Reshaping a minibinder against a high-potential iron-sulfur protein

We start with an 83-residue minibinder that lays two helices, and the loop between them, against a high-potential iron-sulfur protein from a Myxococcales bacterium. The structures and binding effects are all computed rather than measured, so they may be mistaken.

The target: MATVLIAPSALLGCGKKSLTCTDTAGLSADEVNMRTVLGYVDLSGDPAKPCSTCQLYKPAAPDQCGGCQIMKGPVHPAGTCKSWAKKA

The starting design: QSLRERRRRDEREFLRILDRYAERFARVAVEWPDAGLGRARFIDIYEKLYEKNYGYASPRATRMIEDFYENKVRPLIRRLRAQ

This is the structural model for those sequences.
Amino acid sequence: MATVLIAPSALLGCGKKSLTCTDTAGLSADEVNMRTVLGYVDLSGDPAKPCSTCQLYKPAAPDQCGGCQIMKGPVHPAGTCKSWAKKA
Amino acid sequence: QSLRERRRRDEREFLRILDRYAERFARVAVEWPDAGLGRARFIDIYEKLYEKNYGYASPRATRMIEDFYENKVRPLIRRLRAQ
């Protein structure tokens, strides 16, 4: 409780090991640039629109990065991008 | 190399990049029609990618992207919808 208040850990990740989905090794330069163009971030600023609720999200195991139908590279379930679209 | 020669090289490379994205974009646009992946979105995304890749905006590149959509992507979308 006090350590969370002192550290801004809720937005930056807390605990022993948090999932991050920013490793783009193996992607070509245009594939990396596409992530930037689509505005991908690992943690959504809008908790109502995480990648996990987007119809374009490709799920993986619960503790792993998923994917996106229109973007290469790992996608955090709590992340988002400009093309977020609610599941139908 | 002249500026014109560099821009022609960038354009040739970018056409190859567009070819790598065309089928996936078309399939996603058909399978998820509510995702808003139409002509305007295609052009917006790939104009920005061109500028990010090469460091300059280009009306020629925009026309190239528009032509690519009309000649390659739109026919793919139409064919996939007919299946």

The binder's first helix runs from target D30 to target Q69 and I70. Its loop reaches target Q55 and L56, and its second helix lies along a target helix bearing N33, M34, V37 and L38. Each design makes swaps in the best binder so far, which we call the parent.

We begin with I17Y, in the binder's first helix, where isoleucine rests against target D30. According to the prediction, the swap makes the binder far worse at holding the target. No reliable pose emerges, perhaps because the large ring cannot fit beside D30.

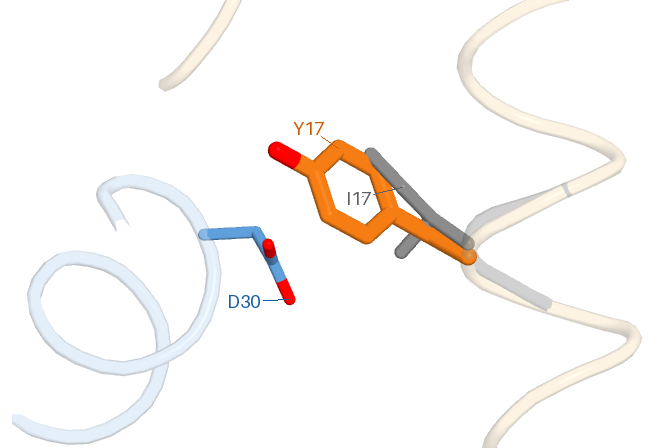
I17Y laid onto the parent's pose near target D30, with the old side chain gray, the new one orange and target residues blue. Dashes in these pictures mark polar contacts in a single prediction; a bond that most other predictions lack is treated as absent in the text.

In the binder's loop, D34F replaces an aspartate that only grazes target Q55 and A88. With this swap, the binder is expected to bind worse. The phenylalanine merely brushes Q55, so we probably expose a greasy ring for little return.

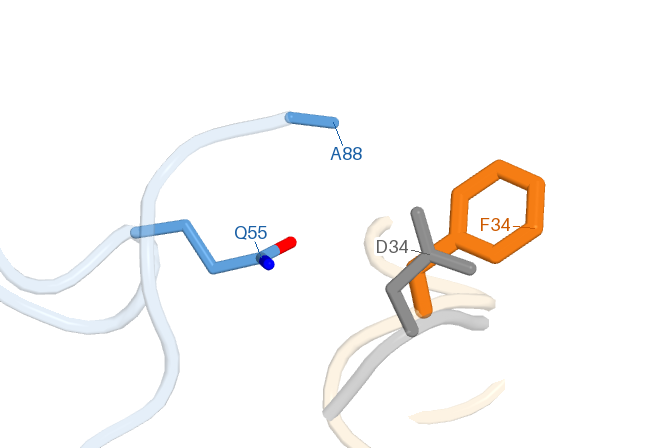
D34F with target Q55 and A88.

R41L and I45T come together in the second helix. The arginine hydrogen-bonds to target S83, and the isoleucine lies on target M34 and L38. Set against the parent, this variant is a far weaker binder in the model, with no dependable pose. Losing either the hydrogen bond or the hydrophobic cover could be responsible.

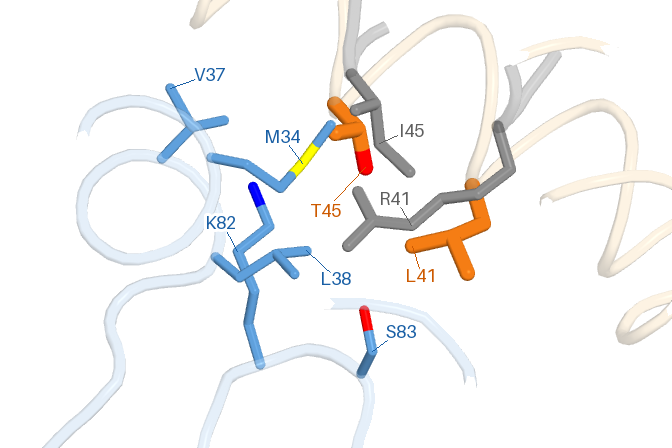
R41L and I45T with target M34, V37, L38, K82 and S83.

A35L enlarges a loop alanine that touches target L56. The predicted effect on binding is unfavorable. Leucine still meets L56, but binder R24 loses its hydrogen bond to target Q69, and binder W32 loses its bond to the backbone of target Q55. The bulk seems to nudge its neighbors out of place.

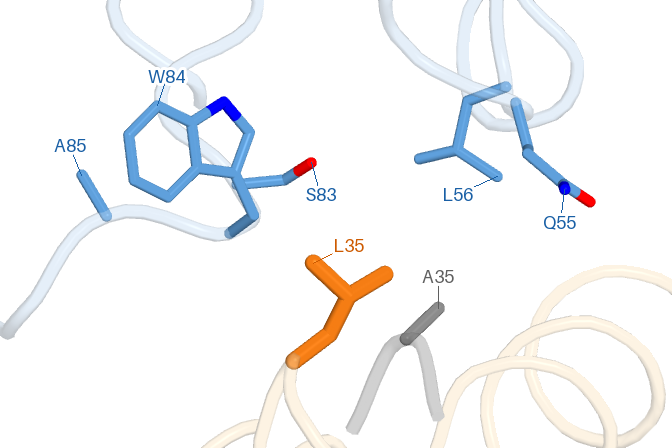
A35L with target Q55, L56, S83, W84 and A85.

Now take W32H with K52Q. The loop tryptophan lies against target Q55, L56 and Q69 and hydrogen-bonds to the Q55 backbone, while the lysine, in the second helix, touches target N33 and T36. This variant is computed to associate more readily, and it becomes the parent. Histidine keeps the packing and hydrogen-bonds to both Q55 and Q69, though binder R24 gives up its bond to Q69. The new glutamine also reaches target V37. A small polar ring plausibly suits the target's glutamines, but this design cannot divide the credit.

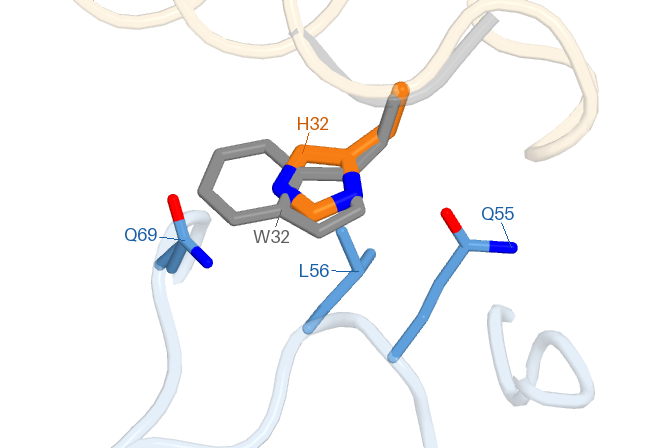
W32H with target Q55, L56 and Q69.

D34E lengthens the loop aspartate that skims target Q55 and A88. The prediction is that the binder holds the target less well. Yet glutamate packs against Q55 and hydrogen-bonds to it, so the contacts do not explain the loss.

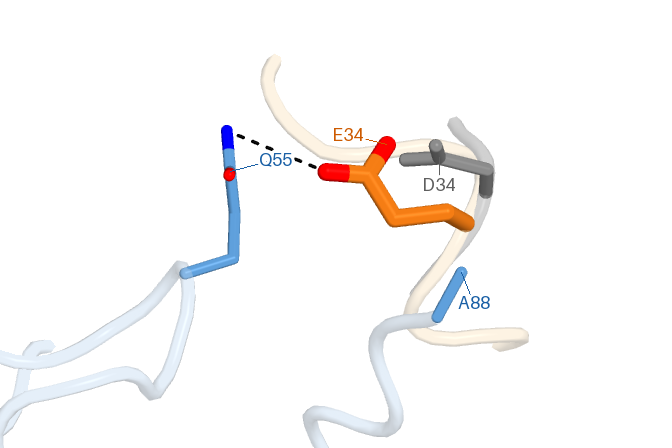
D34E with target Q55 and A88.

K48Q changes a second-helix lysine that leans on target V37 and, in the starting design, sits near target K82. If we make this swap, the binder is predicted to bind better, so we keep it. Glutamine preserves the V37 contact, and the likely benefit is removing a positive charge near the target's lysine.

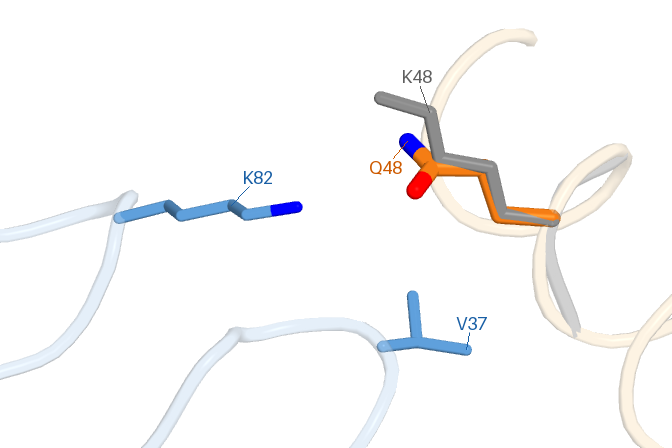
K48Q with target V37 and K82.

Also in the second helix, we have Y46F with E51V. The tyrosine rests on target M34, and the glutamate has no lasting contact with the target. Compared with the parent, the variant is a stronger binder in the model, and both swaps carry forward. Phenylalanine stays on M34, valine makes no steady contact, and binder R24 and F25 settle against target I70. Dropping a hydroxyl beside methionine may help, though an indirect effect of valine is also possible.

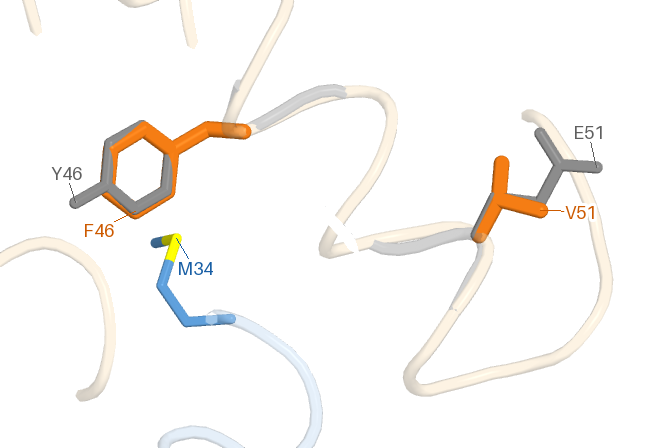
Y46F and E51V, shown with target M34.

Further along that helix, N53L replaces an asparagine that hydrogen-bonds to target N33. The computed effect is favorable, and this is our new parent. Leucine lies across target A29, D30 and N33, and binder L49 now reaches D30 too. Even polar residues offer carbon atoms to pack against, and covering them seems worth more here than the hydrogen bond.

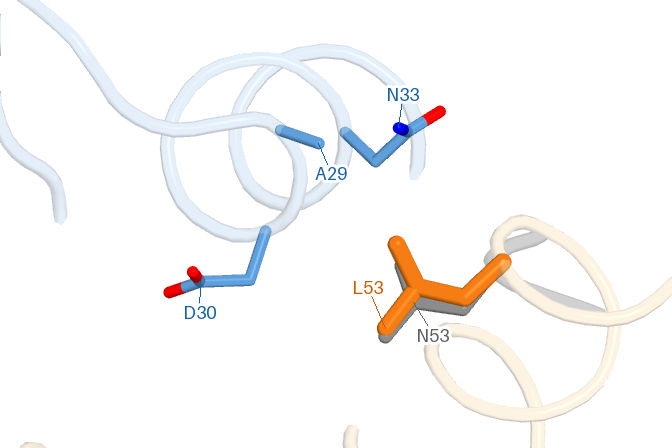
N53L with target A29, D30 and N33.

Back in the loop, H32N comes with A35V. The histidine bonds to target Q55 and Q69 and packs against Q55 and L56, while the alanine now only grazes target Q55 and A85. The variant is predicted to associate far less readily. Asparagine keeps the hydrogen bonds and valine presses on Q55, L56 and A85, but binder F25 and L37 come off target I70. Crowding at position 35 would fit with A35L, although losing the ring may also matter.

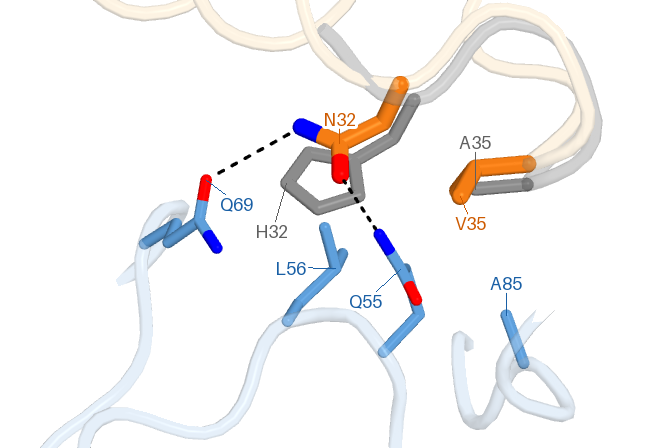
H32N and A35V with target Q55, L56, Q69 and A85.

Q48N and Q52H change second-helix glutamines that both touch target V37, with Q52 also meeting target N33. By the prediction, the binder is no better or worse at holding the target, and the parent stays. Both contacts with V37 survive, and histidine keeps N33 and adds target T36. These positions appear to tolerate other polar side chains.

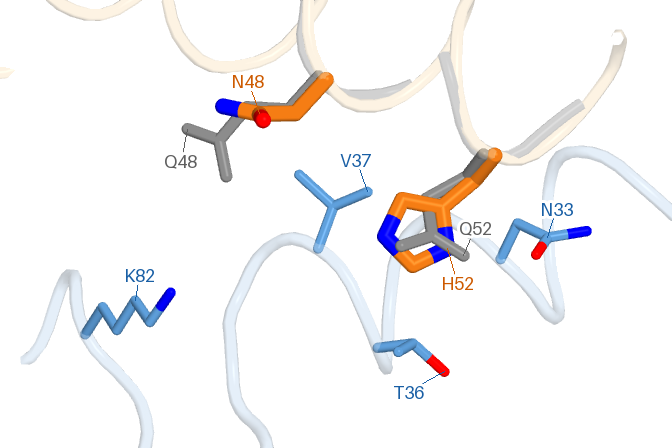
Q48N and Q52H with target N33, T36, V37 and K82.

Q52K restores the binder's original lysine in place of the glutamine on target N33 and V37. With this swap, we expect about equally good binding, so glutamine remains. Lysine touches only N33, and binder L53 slips off that residue at no evident cost. This suggests that W32H supplied most of the earlier gain, though the surroundings have since changed.

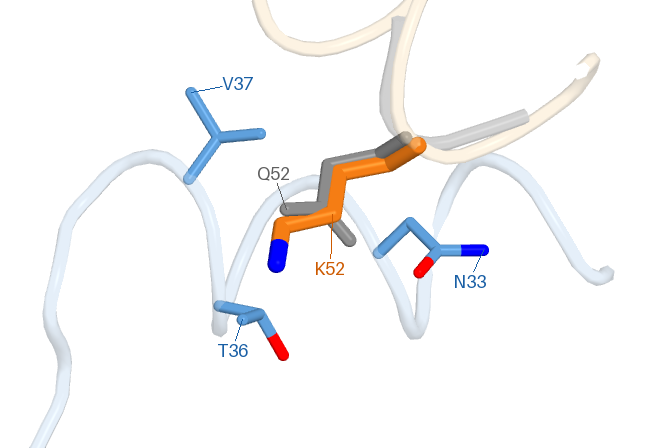
Q52K with target N33, T36 and V37.

In the first helix, Y21F takes the hydroxyl from a tyrosine that hydrogen-bonds to target D30 and rests on target M34. Against the parent, this is a weaker binder in the model. The ring touches target D30, E31 and M34, but the bond to D30 is gone. Unlike binder position 46, this site seems to need a hydroxyl to partner the acid.

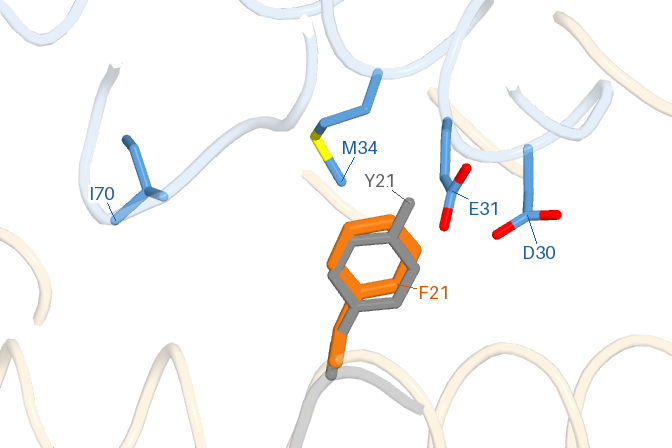
Y21F with target D30, E31, M34 and I70.

F25R and R41E alter one residue in each helix. The phenylalanine lies on target I70, and the arginine bonds to target S83. The predicted effect is roughly neutral, and neither swap is kept. Both new side chains barely reach those partners, but binder Q48 gains a hydrogen bond to target K82, and binder R24 moves away from the like charge of target K72. Gains may offset losses. R41 thus looks replaceable here, which casts suspicion on I45T in the earlier pair without proving it responsible.

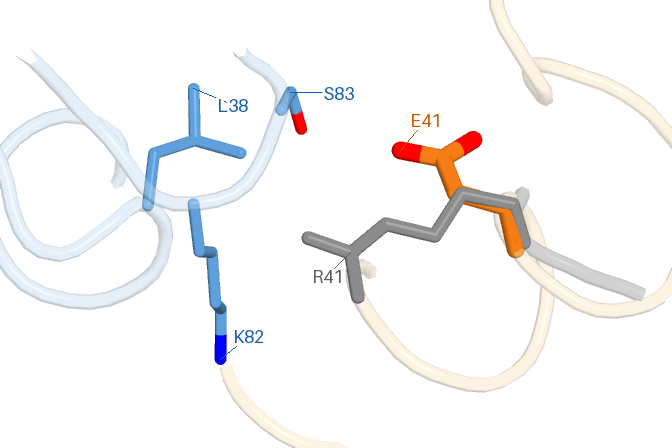
R41E with target L38, K82 and S83.

Consider R24N with L37P. The first-helix arginine stretches along target Q69, I70 and K72, and the loop leucine touches I70. The variant is modelled as associating far less readily. Asparagine trades that packing for a hydrogen bond to the Q69 backbone, while proline stays on I70. The shorter reach could be to blame, or proline could be straining the loop.

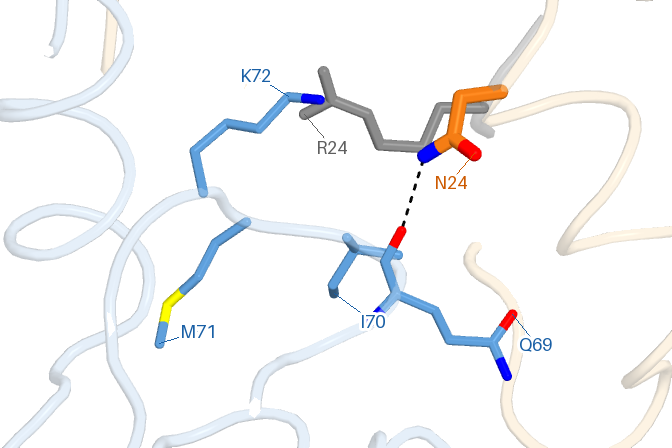
R24N with target Q69, I70, M71 and K72.

V28I comes with L49K. The valine, in the first helix, sits on target Q69 and I70, and the leucine, in the second, nestles among target D30, N33, M34 and V37. The prediction has the binder holding the target far worse, with no trustworthy pose. Burying a charge against methionine and valine is the likelier cause, though the larger isoleucine may contribute.

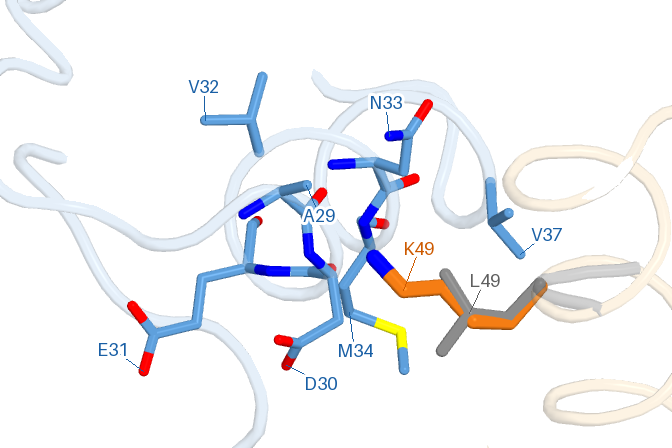
L49K laid onto the parent's pose, with target A29 through M34 and V37.

Y21G and D34V replace the first-helix tyrosine on target D30 and M34, and the loop aspartate, which in this parent hydrogen-bonds to target Q55. If both are made, the binder is expected to bind far worse. Glycine makes no steady contact, and valine only grazes target Q55 and K86. Both hydrogen bonds disappear, and glycine may also loosen the helix, so either swap could hurt.

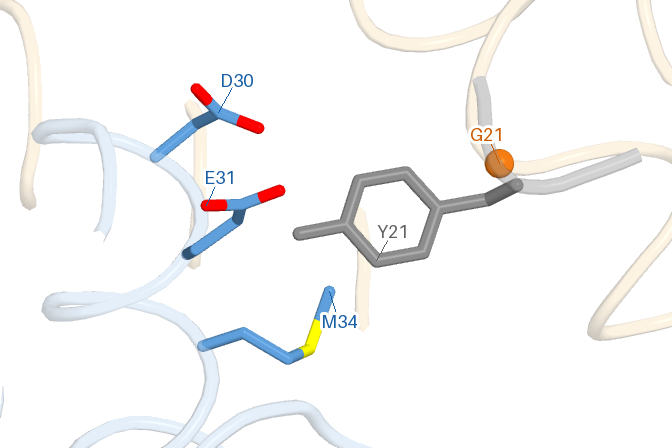
Y21G with target D30, E31 and M34.

The best design overall carries W32H, Y46F, K48Q, E51V, K52Q and N53L. It has a confidently modelled interface and is predicted to bind far better than the starting design.

Its sequence: QSLRERRRRDEREFLRILDRYAERFARVAVEHPDAGLGRARFIDIFEQLYVQLYGYASPRATRMIEDFYENKVRPLIRRLRAQ

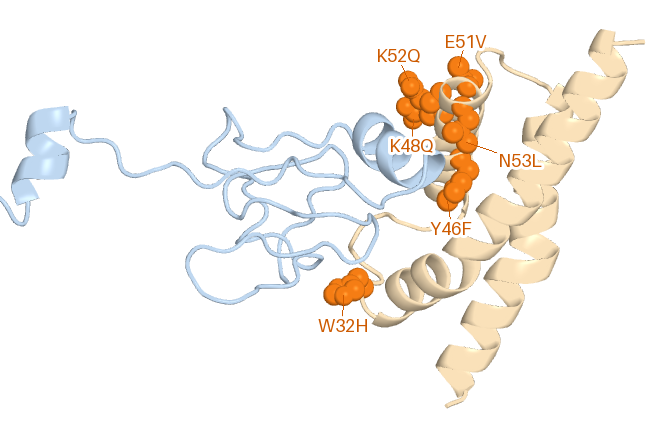
The final complex, with the target pale blue, the binder pale orange and the side chains that differ from the start as orange spheres.

So what does this target want? The predictions favor hydrophobic cover along its helix from A29 to L38, supplied by binder I45, F46, L49 and L53. Target D30 is served by a tyrosine hydroxyl at binder position 21, alongside a salt bridge from binder R20 and packing from binder I17. On the target's loops, the predictions favor a small polar ring at binder position 32 to meet Q55 and Q69, with binder R24, V28 and L37 against target I70. Binder position 48 does better without a positive charge, while position 52 accepts several polar side chains.

The predictions argue against tyrosine at binder position 17, extra bulk at 35, and replacing the short aspartate at 34. With less certainty, because those swaps came in pairs, they also discourage a charge at 49, a small polar residue at 45, a shortened side chain at 24 and proline at 37.